The target is an SMI1/KNR4 family protein from Enterobacterales, or possibly one domain of it. Its binding site brings together helices, a short stretch of strand and nearby loops, with a mix of aromatic, aliphatic and charged side chains.

Target sequence: MTSVYGLPLVDELSYLLTKKNGFYGFESALRVFPYETVSEEIGLIDWNNSELWIDSYENMAKDALFFAEDIFGNQFCLKGDYIYTFDPETGLFDKLAENINEWCGIILQDYEVLTGYSLAHSWQKINGPIQSGYRLIPKIPFVAGGEYKLENLYLARSFEAMRIRANFALQIRNISDGESIKIGITD

The starting design was a 66-residue minibinder: MEILKGKSKELEKYIKFLEEQGISPEDIKEHLKETIEFIQNIYGNPSEDDIEILLIFIDILNKIIL

Computed backbone of the complex, before any changes:
């Protein structure tokens, strides 16, 4: 059985969701998806329906259960035996934690980096609360030299941003295959 | 510590939860001091929702440690 809902850490994730089923924490910087979609709040099941954004990454985002995201739309997911981050700009996974308990500890220890709290706080101080389902997306991708500054951020609906960013991640993958790209400033 | 003591509904619920788990009064007091300092360092003036979410993370972390 290859379903991501059978991954080893699913029971630990379920325990987190029984404590509070979906939430925005650290002043909107961290979003933990509720299990099912409720009204306008997209749930974990719909977020992981491959047609929403995962298929836009072709094979790069397969075999993971995405359960949370930071302010920039970087994903936290269950994959294999561990918790990984998924970088939407590159389509790459990086191991972060051995289990949900460690993930909670790492988030608490380093929330400014792992959620993007400082920029989420600064942006909302100027612009007001971030609407549910929205994230702060770089105008110039971070991996392409875009700075972590308010001037390089715009508000976008998270799943739409993932679809668009998949195009950039596929281009980066193609560079690794020996192709060249022009450095684009913006769309 | 004193800013949040007796002013947070979520913190009072958490204390009762720890008591129900059989944790000693001394351990609860020390843990609570650390927890309140941490919450205040992050937010300065946290909402009840901010406190609730942090306490959930702390509880899950401490399930292994406590």

Every structure and binding outcome described here was computed, not measured. At the start, the binder met the target mainly through its third helix, with help from the second helix and the loop between them. Each variant was built on the best design so far and compared with it.

The first variant combined F to Q at position 17, I to L at position 42 and I to R at position 60. Incorporating these swaps sharply reduced predicted affinity, and no reliable pose emerged. Binder F17 had only grazed the target and I42 had rested on target Y111, while I60 had nestled among target Y15, L16, N101 and C104. A long, charged arginine probably suited that largely nonpolar patch poorly, though it was not tested alone.

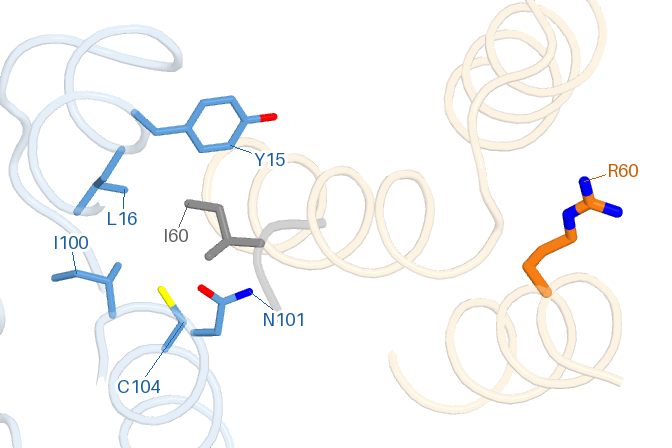
I to R at position 60, laid onto the earlier pose, with the old side chain gray, the new one orange and target Y15, L16, I100, N101 and C104 blue. In every panel, a dashed line is a polar contact in that particular model; some don't hold up in repeat predictions, and the text doesn't count them.

With L to I at position 54, predicted affinity increased. The leucine had touched target F26, whereas the isoleucine, which branches closer to the backbone, lay against target L108. Binder Y43 also reached target Y111, and binder D50 gained hydrogen bonds to the backbone of target F26 and E27. The new shape may have seated the helix better, and the swap was kept.

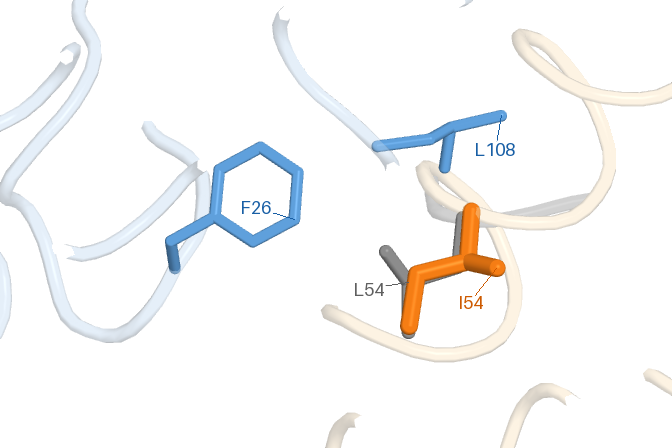
L to I at position 54, with target F26 and L108.

For the variant with E to D at position 52, predicted affinity went down steeply, and the binder had no convincing placement. The glutamate had lain against target K20 and formed a salt bridge with it. Aspartate has the same charge but is one carbon shorter, which suggests that reach mattered.

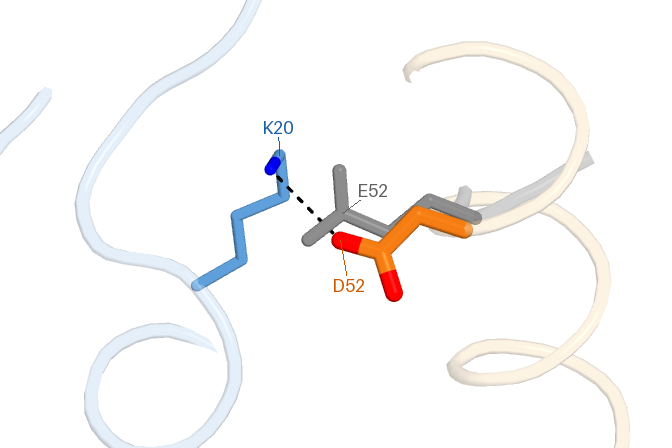
E to D at position 52, with target K20.

Once D to L at position 50 was made, the modelled interaction was badly undermined. The aspartate had accepted hydrogen bonds from the backbone of target F26 and E27, which a leucine side chain cannot do. The binder adopted a different pose, with the leucine over at target N101 and G105. Losing a polar side chain here may have destabilized the earlier arrangement.

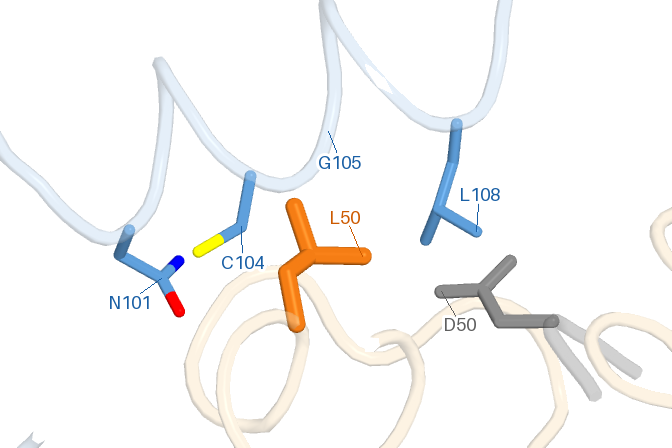
D to L at position 50, with the old binder laid onto the new pose beside target N101, C104, G105 and L108.

The variant with F to S at position 17, D to E at position 50 and E to R at position 52 showed greatly reduced predicted binding and no dependable pose. Arginine put a positive charge where the partner of target K20 had been, and glutamate lengthened the side chain that had met the target's F26 and E27 backbone. Either could have hurt, but the three swaps cannot be separated.

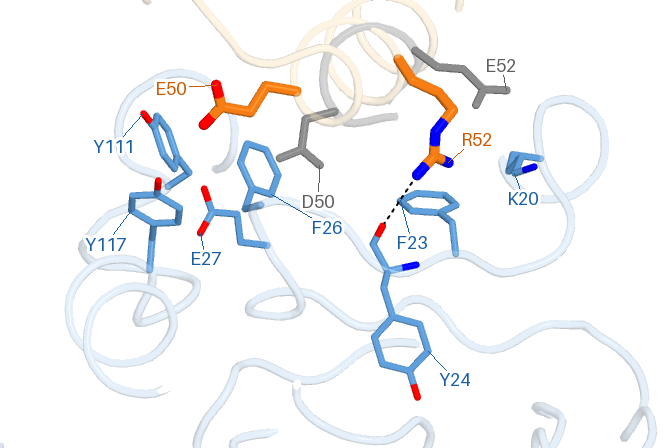
D to E at position 50 and E to R at position 52, with target residues including K20, F26 and E27.

Incorporating Y to I at position 43, K to L at position 63 and I to N at position 64 reduced predicted affinity. The tyrosine had leaned on target F26 and Y111, while isoleucine only brushed that region. Binder position 63 lost its contact with target Y15, and position 64 had no lasting partner either way. The lost packing plausibly explains the decline.

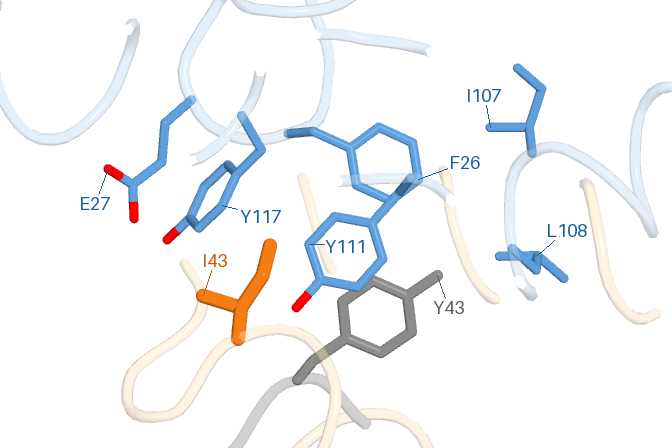
Y to I at position 43, with target residues including F26, E27, Y111 and Y117.

With D to W at position 50, D to V at position 59 and I to Y at position 64, expected affinity decreased drastically, leaving no trustworthy pose. The swaps removed both the aspartate that bonded to the target's F26 and E27 backbone and the one that paired with target K19. The bulk of tryptophan may have added to the trouble.

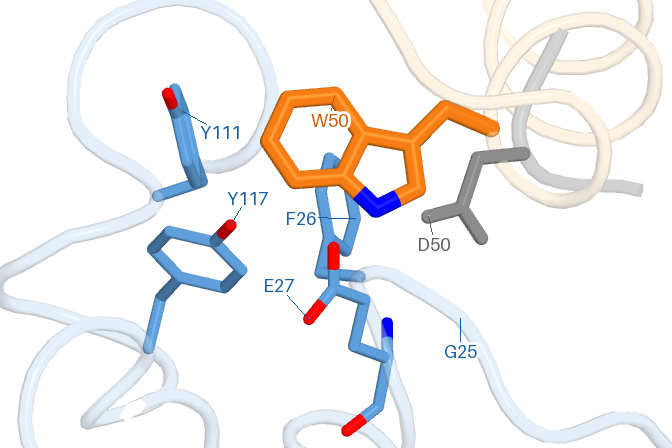
D to W at position 50, with target G25, F26, E27, Y111 and Y117.

For the variant with F to L at position 57 and L to N at position 61, predicted affinity went up. The phenylalanine had reached a hydrophobic cluster including target F23, W103 and I107; the smaller leucine kept target C104 and L108 and added F26. The asparagine stayed against target G105, touched C104 and hydrogen-bonded to the backbone of N101.

Elsewhere, binder I42 and Y43 gained hydrogen bonds to target Y117 and F26, respectively, while binder D50 lost its own, so those were apparently dispensable in this setting. The pair may have improved the overall fit, and both swaps were carried forward.

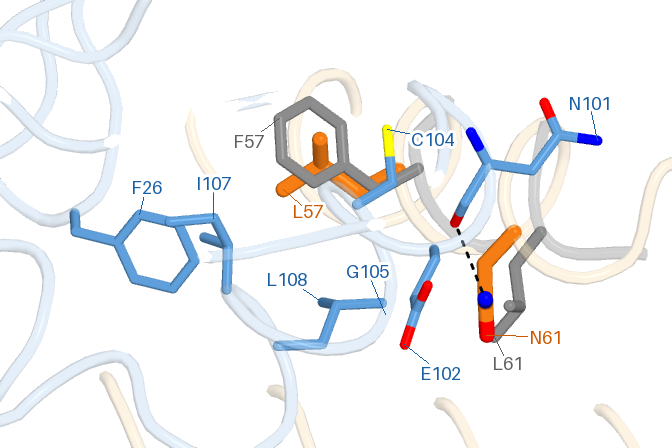
F to L at position 57 and L to N at position 61, with target residues including F26, N101, C104 and L108.

Once I to S at position 53 was made, the predicted interaction was severely weakened. Isoleucine had covered target K20, F23 and G25, but the small, polar serine touched only F23. Binder I54 also came away from target L108. Binder D50 recovered its hydrogen bonds, which apparently did not make up for the lost packing.

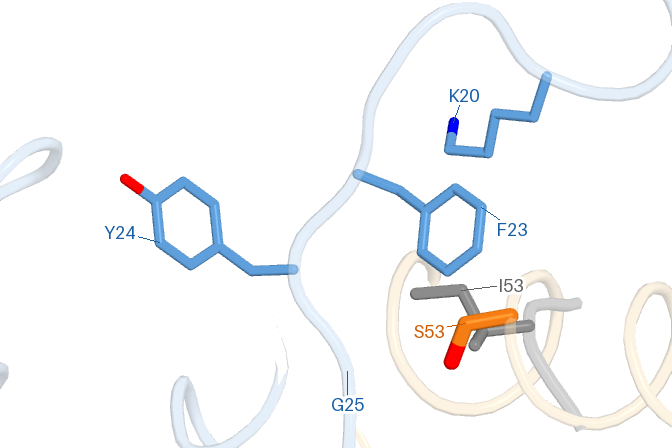
I to S at position 53, with target K20, F23, Y24 and G25.

The variant with G to S at position 44, I to S at position 53 and D to M at position 59 showed improved predicted binding. This time binder S53 hydrogen-bonded to the backbone of target Y24 as well as touching F23. Binder S44 merely skimmed target E27, and M59 gave up the salt bridge to target K19.

Meanwhile, binder F38 gained target F26 and Y111, and binder D49 paired with target K20, although binder N61 lost its hydrogen bond. Since serine alone had fared so poorly, its value seemed to depend on one or both companion swaps. All three were kept.

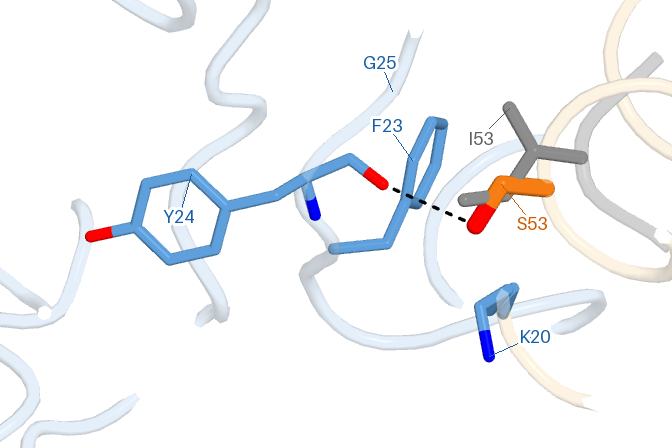
I to S at position 53, shown beside target K20, F23, Y24 and G25.

Incorporating I to F at position 58 and N to I at position 61 left predicted affinity about the same. Phenylalanine rested on target L108 as its predecessor had, and the new isoleucine kept target C104 while losing G105. A few contacts gained elsewhere brought no clear benefit, and neither swap was kept.

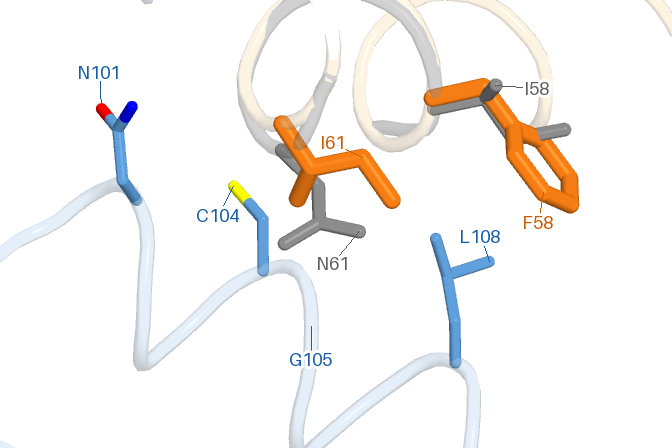
I to F at position 58 and N to I at position 61, with target N101, C104, G105 and L108.

With I to T at position 3, computed affinity increased. Neither residue made lasting contact with the target, so local contacts do not explain the gain. Far along the chain, binder N61 reached target L108 and binder I65 settled on target Y15 and K19, while binder I60 let go of Y15. This became the best design so far.

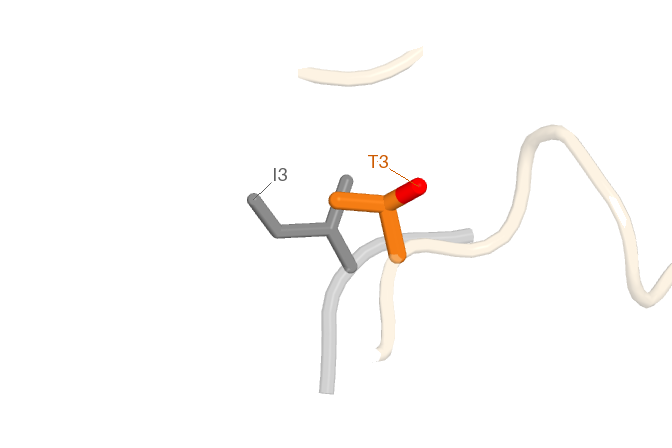
I to T at position 3, with no target residue close enough to draw.

For the variant with E to D at position 52, I to V at position 56 and N to I at position 61, predicted affinity fell a long way. Aspartate hardly reached target K20, valine still touched it, and isoleucine kept only target C104. The pose shifted, costing binder F38 and I42 some of their contacts with the target's aromatic residues. The missing salt bridge was a likely contributor.

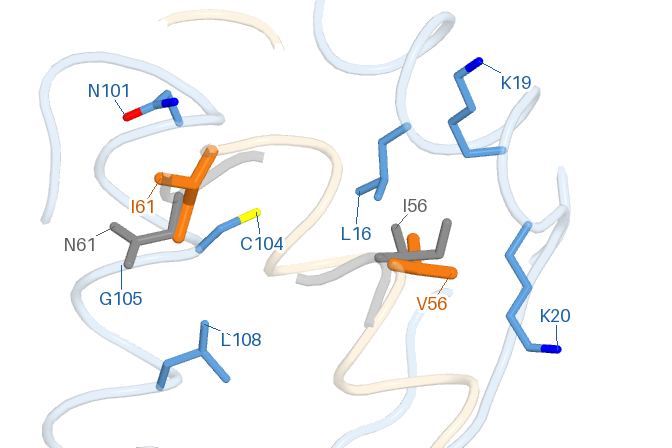
I to V at position 56 and N to I at position 61, with target residues including K20, C104, G105 and L108.

Once E to D at position 52 was made alone on this newer design, the modelled interaction was again heavily undermined. Aspartate still touched target K20 but formed no salt bridge, and binder N61 slipped off target L108. This strengthened the case that the charge needed glutamate's length.

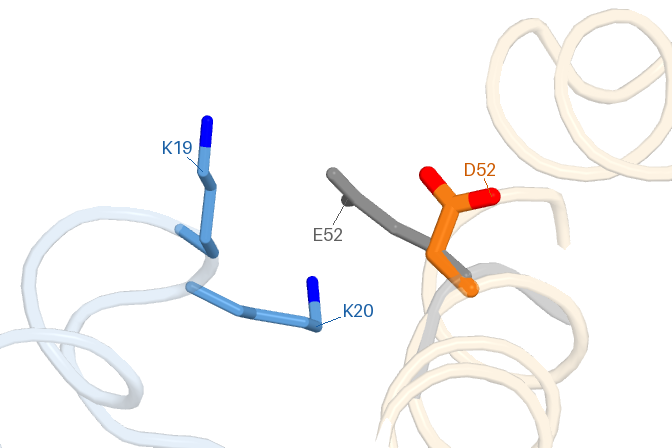
E to D at position 52, with target K19 and K20.

The variant with E to K at position 34, I to Y at position 42 and Y to P at position 43 showed much weaker predicted binding. Position 34 had no steady partner before or after. The new tyrosine kept its predecessor's aromatic neighbors but lost the backbone hydrogen bond to target Y117, and proline could not replace the bond from binder Y43 to target F26. Binder S44 gained hydrogen bonds, but binder F38 left target F26, perhaps because the loop was reshaped.

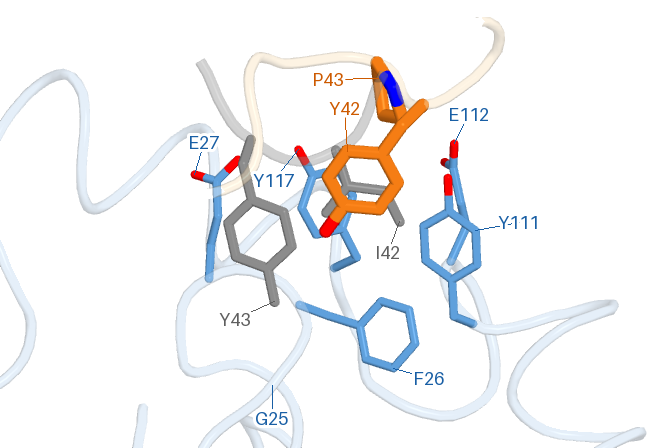
I to Y at position 42 and Y to P at position 43, with target residues including F26, E27, Y111 and Y117.

The best design overall carried T3, S44, S53, I54, L57, M59 and N61. It had a confidently modelled interface and was predicted to bind far better than the start.

Final sequence: METLKGKSKELEKYIKFLEEQGISPEDIKEHLKETIEFIQNIYSNPSEDDIESILILIMINNKIIL

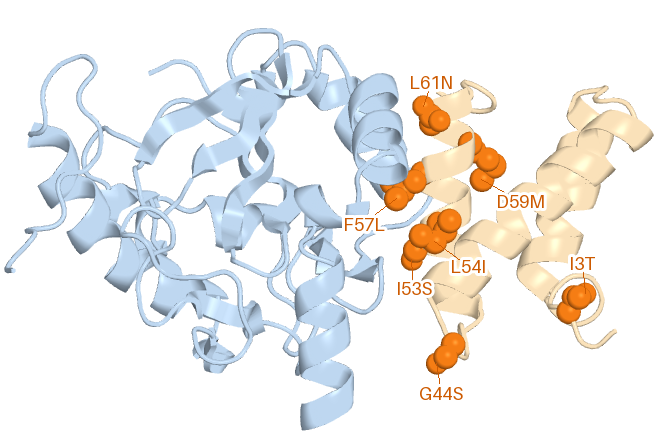
The whole final complex, with the target pale blue, the binder pale orange and the side chains that differ from the start as orange spheres.

The predictions favor a binder that covers target F26, C104, L108 and Y111 with hydrophobic side chains, here from positions 38, 42, 54, 57 and 58. Bigger was not always better, as leucine at 57 paired with asparagine at 61 outdid the original residues. Binder I60, I65 and L66 extend the nonpolar surface toward target Y15, L16 and I100.

Around that core, the predictions favor glutamate at 52 to reach target K20, alongside aspartate at 49. They also favor keeping aspartate at 50 and a tyrosine at 43 that can bond to the backbone of target F26. Position 53 appears to need isoleucine's bulk unless serine arrives with the swaps at 44 and 59. The clearest things to avoid are a shorter acid at 52 and leucine at 50. Combined swaps also warn, less directly, against arginine at 52 or 60, other replacements at 50 and removing the tyrosine at 43.